The starting design is a nanobody that sits against adenosylcobinamide kinase from Halalkalibacter oceani, holding on mainly through its CDR3 loop.

Target sequence: MICFMTGGVRSGKSRYAEQRAIELAQKKDCRLHYLATSAVYDGEMEQRVNFHQQQRQASGQNWHVWEQERNVDTLLAQIDKQDVVLLDCVTTLVSNELFYGWERGEERWRDADYQRKVVAKLTALFTQLAADYQAVIVSNEVTSDLPVADEGTFVYQRILGQLHCELVALADEAIELECGVPCWKKGGRVC

Starting nanobody sequence: QVQLQESGGGLVQAGGSLRLSCAASGSTSGIFITGWYRQAPGKLRELVAAIYSSGSTEYADSVKGRFTISRDNAKNTVYLQMNSLKAEDTAVYYCNAIQREGRLKDFYWGQGTQVTVSS

Predicted complex (target, then binder):
């Protein structure tokens, strides 16, 4: 089961996604897993991670937080299929996978075979989450922190758009958030 | 598995002081952040103070200069010294610990201790 959530930065998306995950976990009395895909590039990214940690602790829930930038699919073997998974976020995960090696001057994202492998890996992850897990998946509409120039941005946006379409198709619920107000794109709010 | 036990709460007059204790037991290896949160009725839990394994500390703006967090590693206990208490400090105070094993961070909460500041 997938609940897919989109919205801009500061749309209230993270808080809404966390609340939805808590509701799912309470309904089945299962554990909460947070898949943190953010890389720490500077103090700003670290501050963002600390803010999210405060939000989770403000809920009083015992979260299991997995910090992994790439190959997030490998974490699923360590997560019980009864448990709830919050993936935050697709935007960052696609960037991490596509631009792997950029710090070393590598430009793997230019290779069409590499692009297809990234799409295939992430499609398989989303398909597995839909089939075998209870997942809340978060994505942003804004991509301000890319490590590449215009050509890389175009490739990234195309792949992200493709994966967003796949997520909407796989999802049982699809929600867009504007200023903390949910707009249901697919399904209803179902318990 | 980690268990947290808070103590030291109670009723105190405004301007007074109180010292909270959080004793950790169980599998405490890997705890790298211990902190205090508080929750007033109808509000979310908010960070009050945190101490890292490095000894670094973090405070909410509302308590800076009044509250001090400290650690006794021999007793596996973290303290919150609360001075110059105000009515707005009235809340249930919760101890929280974050334990790391590789890429996994587990969050643990104590049961809470009530602090009431009277005028």
């Amino acid at each position: 089961m997938i609940c897919f959530m989109t919205g801009g930065v500061r749309s209230g998306k993270s808080r809404y996604a966390e609340q939805r995950a808590i509701e799912l976990a309470q309904k089945k009395d299962c554990r909460l897993h947070y898949l943190a895909t953010s890389a720490v590039y500077d103090g700003e990214m670290e501050q963002r991670v600390n803010f999210h940690q405060q939000q989770r602790q403000a809920s009083g829930q015992n979260w299991h937080v997995w910090e992994q930038e790439r190959n997030v699919d490998t974490l699923l073997a360590q997560i019980d299929k009864q448990d709830v998974v919050l993936l935050d976020c697709v935007t960052t995960l696609v960037s991490n996978e596509l631009f792997y090696g950029w710090e070393r001057g590598e430009e793997r994202w230019r290779d069409a075979d590499y692009q297809r492998k990234v799409v295939a890996k992430l499609t398989a992850l989303f398909t597995q989450l839909a089939a075998d897990y209870q997942a809340v998946i978060v994505s942003n509409e804004v991509t301000s922190d890319l490590p590449v120039a215009d050509e890389g941005t175009f490739v990234y946006q195309r792949i992200l758009g493709q994966l967003h379409c796949e997520l909407v198709a796989l999802a049982d619920e699809a929600i867009e958030l504007e200023c903390g107000v949910p707009c249901w794109k697919k399904g209803g709010r179902v318990c | 598995q980690v268990q947290l036990q808070e103590s030291g709460g109670g009723l105190v007059q405004a301007g007074g002081s109180l010292r909270l204790s959080c004793a950790a037991s169980g599998s405490t290896s890997g705890i790298f952040i211990t902190g205090w949160y508080r929750q007033a009725p109808g509000k979310l839990r908010e960070l009050v103070a945190a101490i890292y394994s490095s000894g670094s500390t973090e405070y909410a703006d509302s308590v800076k200069g009044r509250f001090t967090i400290s650690r006794d590693n021999a007793k596996n206990t973290v303290y919150l010294q609360m001075n110059s208490l105000k009515a707005e400090d009235t809340a249930v105070y919760y101890c929280n610990a974050i334990q790391r094993e590789g890429r996994l961070k587990d969050f643990y909460w104590g049961q809470g201790t009530q602090v009431t500041v009277s005028s």

All structures and binding outcomes here come from computation, not experiment. Residues are numbered sequentially along each chain, without an antibody numbering scheme.

CDR3 runs alongside a target strand, with binder R103, K105 and F107 forming backbone hydrogen bonds to target E67, V65 and W63, respectively. Binder R100 and K105 form salt bridges with target E67, while framework residues Y37, R45 and W109 meet the target around Q57, A58 and G60. Each variant makes one swap in the parent sequence, meaning the best design so far, and is compared with it.

The first variant swaps L to M at position 104, in CDR3, and is predicted to be a far weaker binder. The leucine packs against target H64 and W66, whereas the methionine variant yields no reliable bound structure. A branched side chain may fit these rings better than a flexible, linear one, but there are no new contacts to test that idea against. L104 stays.

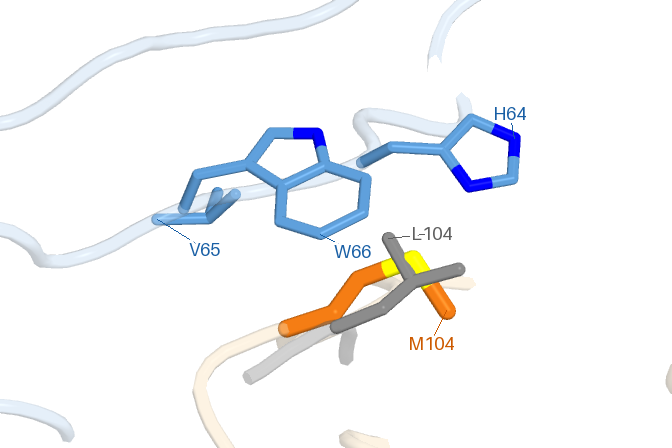
Close-up of L to M at position 104 near target H64, V65 and W66, with the old side chain in gray, the new one in orange and target residues in blue. Dashes in these pictures mark polar contacts in a single prediction; some don't hold up in repeat predictions, and the text doesn't count them.

For F to Y at position 32, in CDR1, predicted binding is up. The phenylalanine has no consistent contact, and the tyrosine only grazes target Q47. Elsewhere, binder R103 gains packing against target E67 and loses it against L75. The added hydroxyl may suit these polar surroundings, though so light a contact hardly explains the gain. Y32 enters the parent sequence.

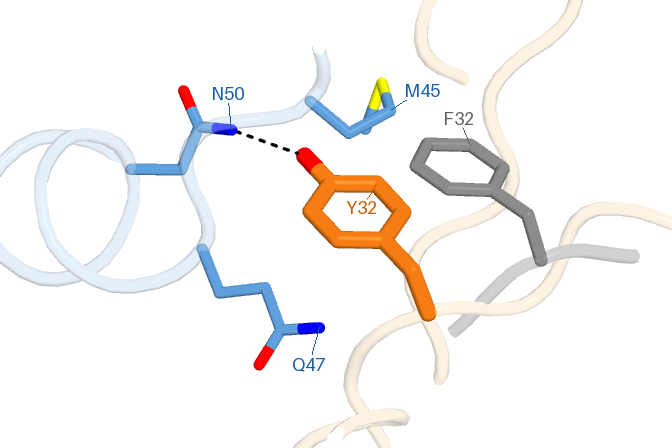
Close-up of F to Y at position 32, with target M45, Q47 and N50.

With D to S at position 106, in CDR3, the modelled affinity rises. Both residues hydrogen-bond to target H64, but the serine also packs against it. Binder Y108 now contacts H64 too and binder Q1 reaches target R31, while binder R45 leaves target G60. A small, neutral side chain plausibly keeps the hydrogen bond while avoiding the cost of partly burying a charge. S106 is carried forward.

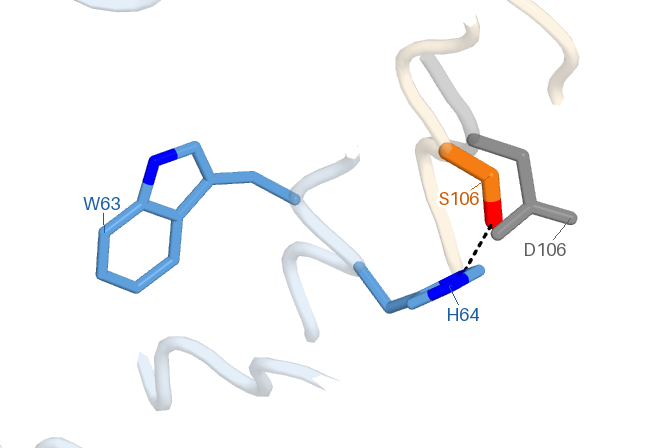
Close-up of D to S at position 106, with target W63 and H64.

The variant with Y to E at position 52, in CDR2, is predicted to bind about as well as the parent sequence. The tyrosine rests on target Q47, while the glutamate just brushes G43 and E44. Binder Y32 picks up target E46, and binder Q1 loses R31. The ring's contact appears to be replaceable at this stage, and Y52 is retained.

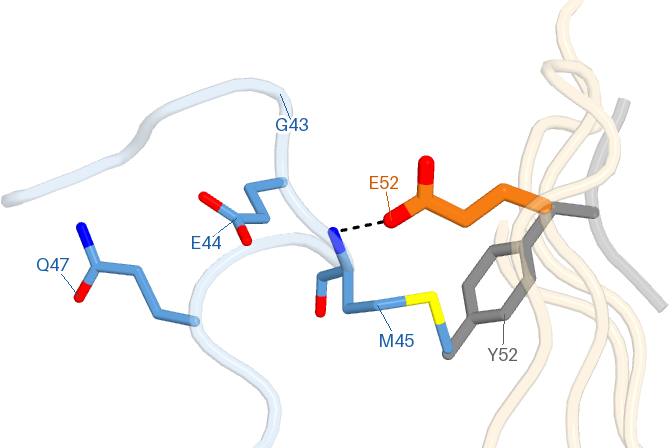
Close-up of Y to E at position 52, with target G43, E44, M45 and Q47.

For K to R at position 105, in CDR3, computed binding is essentially flat. In the parent sequence, the lysine forms salt bridges with target E46 and E67. Arginine keeps the E67 bridge and the backbone bond to V65, but trades E46 for a hydrogen bond to Q47. Binder I33 and Y37 gain packing on the target helix, while F107 and W109 lose target Q57. Either basic residue seems to suit this acidic spot, and K105 stays.

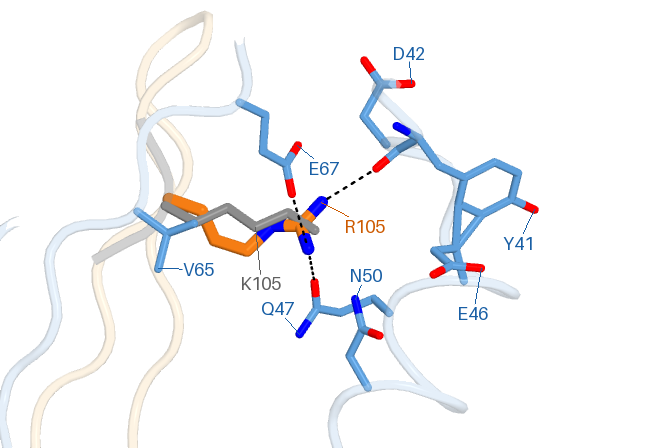
Close-up of K to R at position 105, with target residues including E46, Q47, V65 and E67.

With F to L at position 107, in CDR3, the predicted affinity falls. The phenylalanine lies against target Q53, Q57, W63 and V65, spanning helix and strand. Leucine keeps the backbone bond to W63 but packs only on Q54, and binder W109 loses target Q57. The broad aromatic ring probably fills a space that leucine cannot, and F107 is kept.

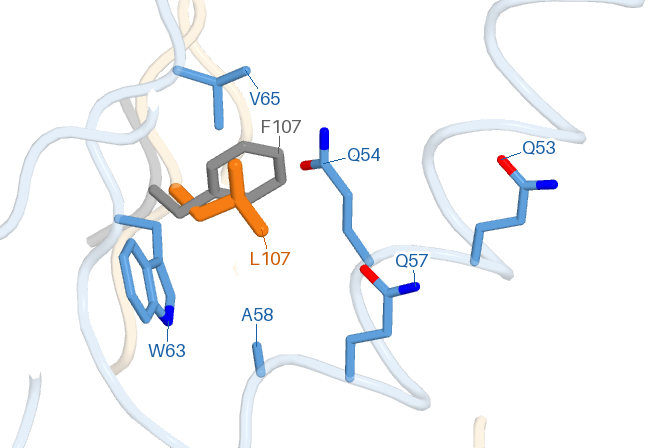
Close-up of F to L at position 107, with target residues including Q53, Q54, Q57, W63 and V65.

Swapping I to F at position 98, also in CDR3, gives a variant expected to bind far more weakly. The isoleucine makes only glancing contact with target N50. The phenylalanine reaches target Q57, and binder F107 loses its own contact there. The larger ring may crowd F107 out of place, so a new contact need not be a net gain. I98 remains.

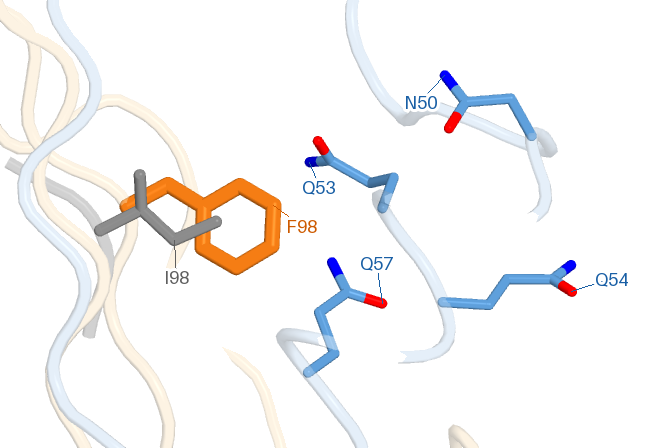
Close-up of I to F at position 98, with target N50, Q53, Q54 and Q57.

For R to L at position 103, in CDR3, predicted binding is down. Besides its backbone pairing with target E67, the arginine makes a further hydrogen bond to that residue's backbone and packs on Q68. Leucine keeps only the backbone pairing. The likely cost is that these contacts go with nothing to replace them, and R103 stays.

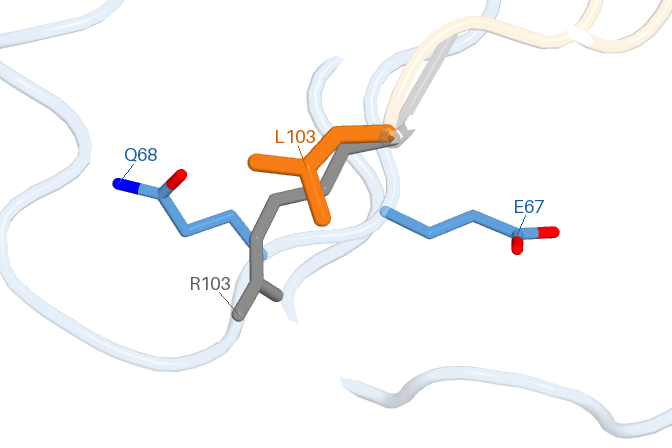
Close-up of R to L at position 103, with target E67 and Q68.

With R to I at position 103, the modelled affinity stays about where it was. Isoleucine gives up the same arginine contacts and keeps the backbone pairing, but it also packs against target W66. Binder Y52 gains target R48, and W109 loses Q57. The new packing may make up the loss, and a beta-branched residue is well suited to an extended backbone. A positive charge thus seems optional here, though the parent sequence keeps R103.

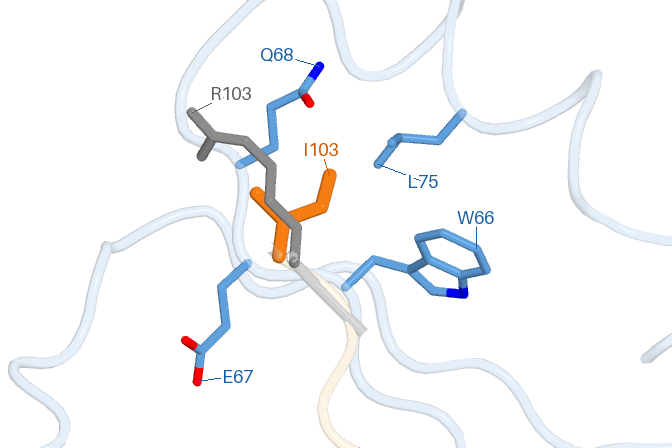
Close-up of R to I at position 103, with target W66, E67, Q68 and L75.

The variant with R to E at position 103 is predicted to be a far weaker binder. As with leucine, only the backbone pairing with target E67 survives. The heavier penalty probably reflects a negative charge placed near E67, with no packing to compensate. R103 is again retained.

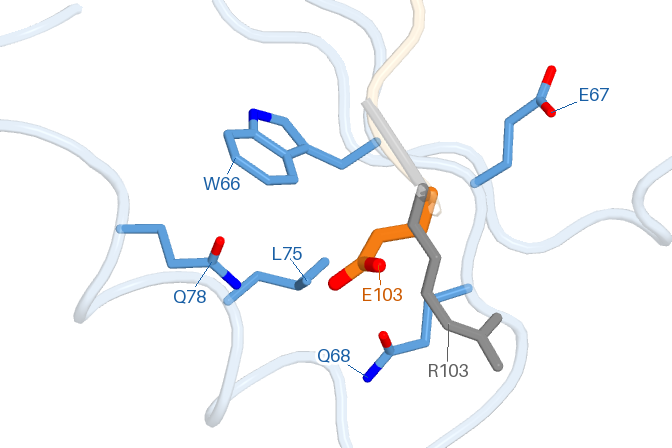
Close-up of R to E at position 103, with target W66, E67, Q68, L75 and Q78.

For L to V at position 104, computed binding is down. Valine packs on target H64 and W66 just as leucine does, and the only contact lost is between binder Q1 and target R31, so the contacts say little about the cause. The shorter side chain may cover the rings less fully. Together with the methionine variant, this suggests that both length and shape matter, and L104 stays.

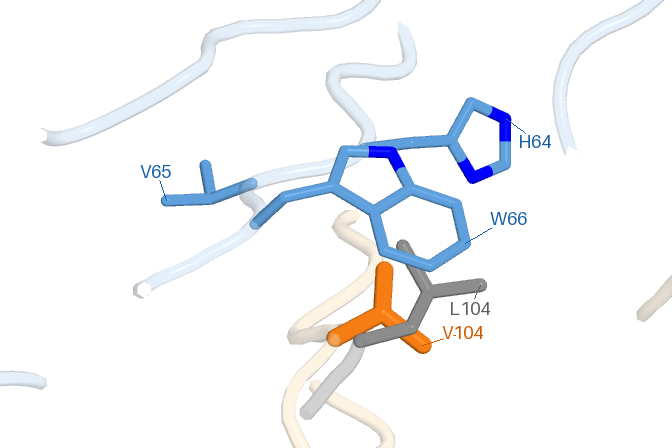
Close-up of L to V at position 104, with target H64, V65 and W66.

With S to D at position 54, in CDR2, the predicted affinity rises. The serine has no lasting contact, whereas the aspartate forms a salt bridge with R48, in a target loop. Binder Y52 now packs on R48, S56 hydrogen-bonds to it, and Y32 packs on target E46. The complementary charge appears to gather CDR2 around this arginine, adding an anchor away from the strand. D54 joins the parent sequence.

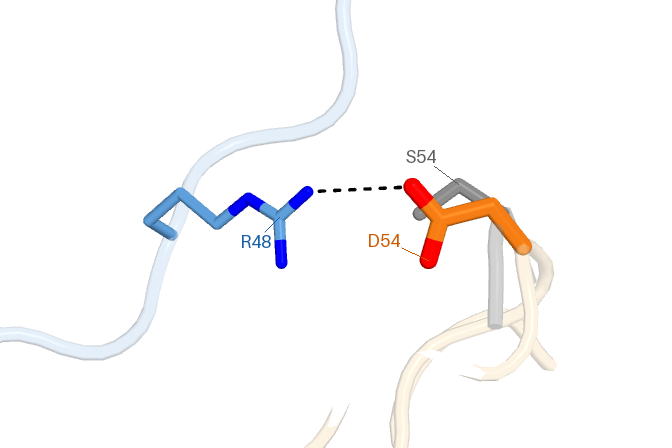
Close-up of S to D at position 54, with target R48.

The variant with I to E at position 33, in CDR1, is predicted to be neither clearly stronger nor weaker. Packing against target V49 gives way to a hydrogen bond with target Q54, and binder R103 loses target Y41. The polar contact seems to roughly offset the hydrophobic one it replaces. I33 is kept.

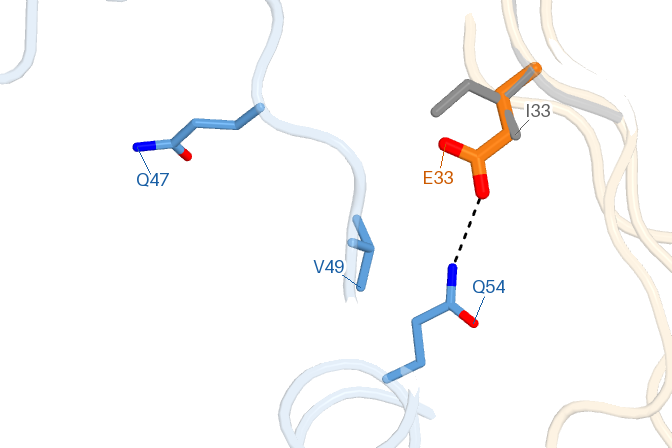
Close-up of I to E at position 33, with target Q47, V49 and Q54.

For Y to I at position 59, in CDR2, modelled binding is about flat. The tyrosine only skims target F51, and the isoleucine makes no persistent contact. This position probably lies too far toward the rim to contribute much, and Y59 stays.

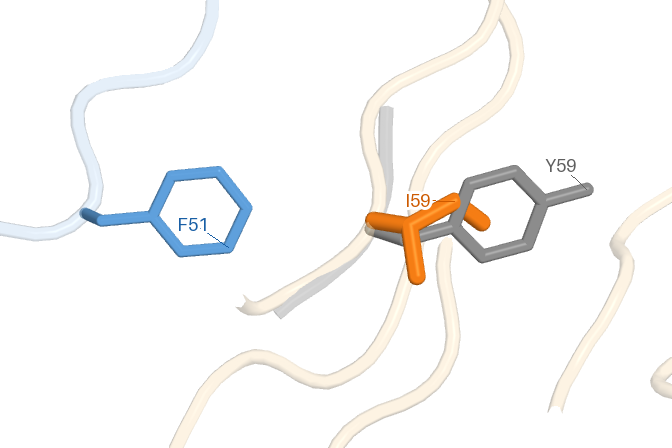
Close-up of Y to I at position 59, with target F51.

With T to I at position 28, in CDR1, the expected affinity falls. Neither residue holds a contact with the target, yet binder Q1 loses target R31 and Y32 loses E46. Any effect is presumably indirect, perhaps a shift in CDR1 when a small polar residue becomes hydrophobic. T28 remains.

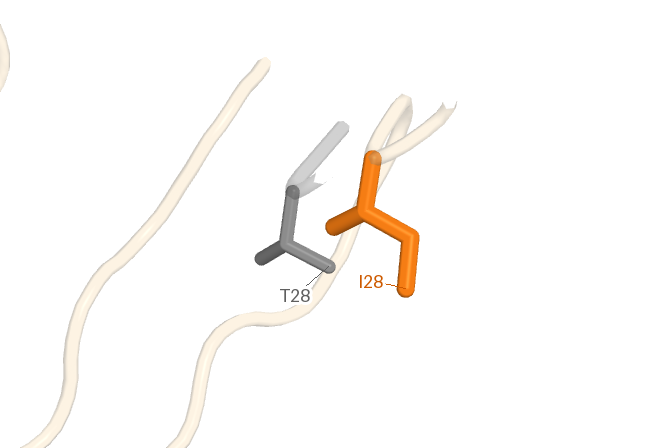
Close-up of T to I at position 28, with no target residue near enough to be drawn.

The variant with S to D at position 56, in CDR2, is predicted to bind much as the parent sequence does. A hydrogen bond to target R48 becomes a salt bridge, and binder A60 gains packing on target F51. Since binder D54 already pairs with R48, another acid may have little to add. S56 is retained.

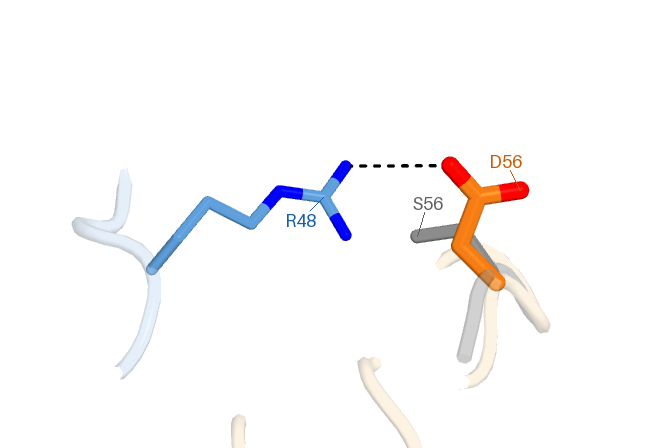
Close-up of S to D at position 56, with target R48.

The best design overall carries F to Y at position 32, D to S at position 106 and S to D at position 54. It is predicted to bind far better than the starting design, with a confidently modelled interface.

Final nanobody sequence: QVQLQESGGGLVQAGGSLRLSCAASGSTSGIYITGWYRQAPGKLRELVAAIYSDGSTEYADSVKGRFTISRDNAKNTVYLQMNSLKAEDTAVYYCNAIQREGRLKSFYWGQGTQVTVSS

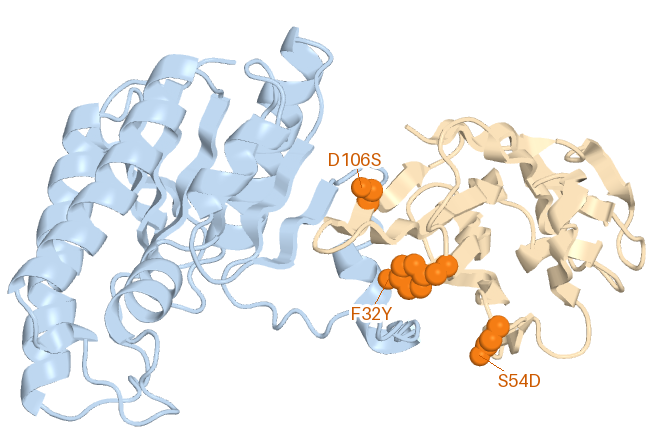
The whole final complex, with the target in pale blue, the binder in pale orange and the side chains that differ from the start as orange spheres.

For this target, the predictions favor a CDR3 that pairs its backbone with the stretch from W63 to E67. Along it, they favor leucine at binder position 104 against target H64 and W66, a small neutral hydrogen-bonding residue at 106 beside H64, and phenylalanine at 107 between helix and strand. Lysine or arginine serves at 105 near target E67, and 103 does best with a side chain that makes contacts of its own, as arginine and isoleucine do. Outside CDR3, they favor tyrosine at 32 and an acid at 54 facing target R48, with no clear benefit from another at 56. Binder positions 33, 52 and 59 tolerate the swaps tried. The predictions argue most strongly against glutamate at 103, methionine at 104 and a bulky ring at 98, and also against leucine at 103 or 107, valine at 104 and isoleucine at 28.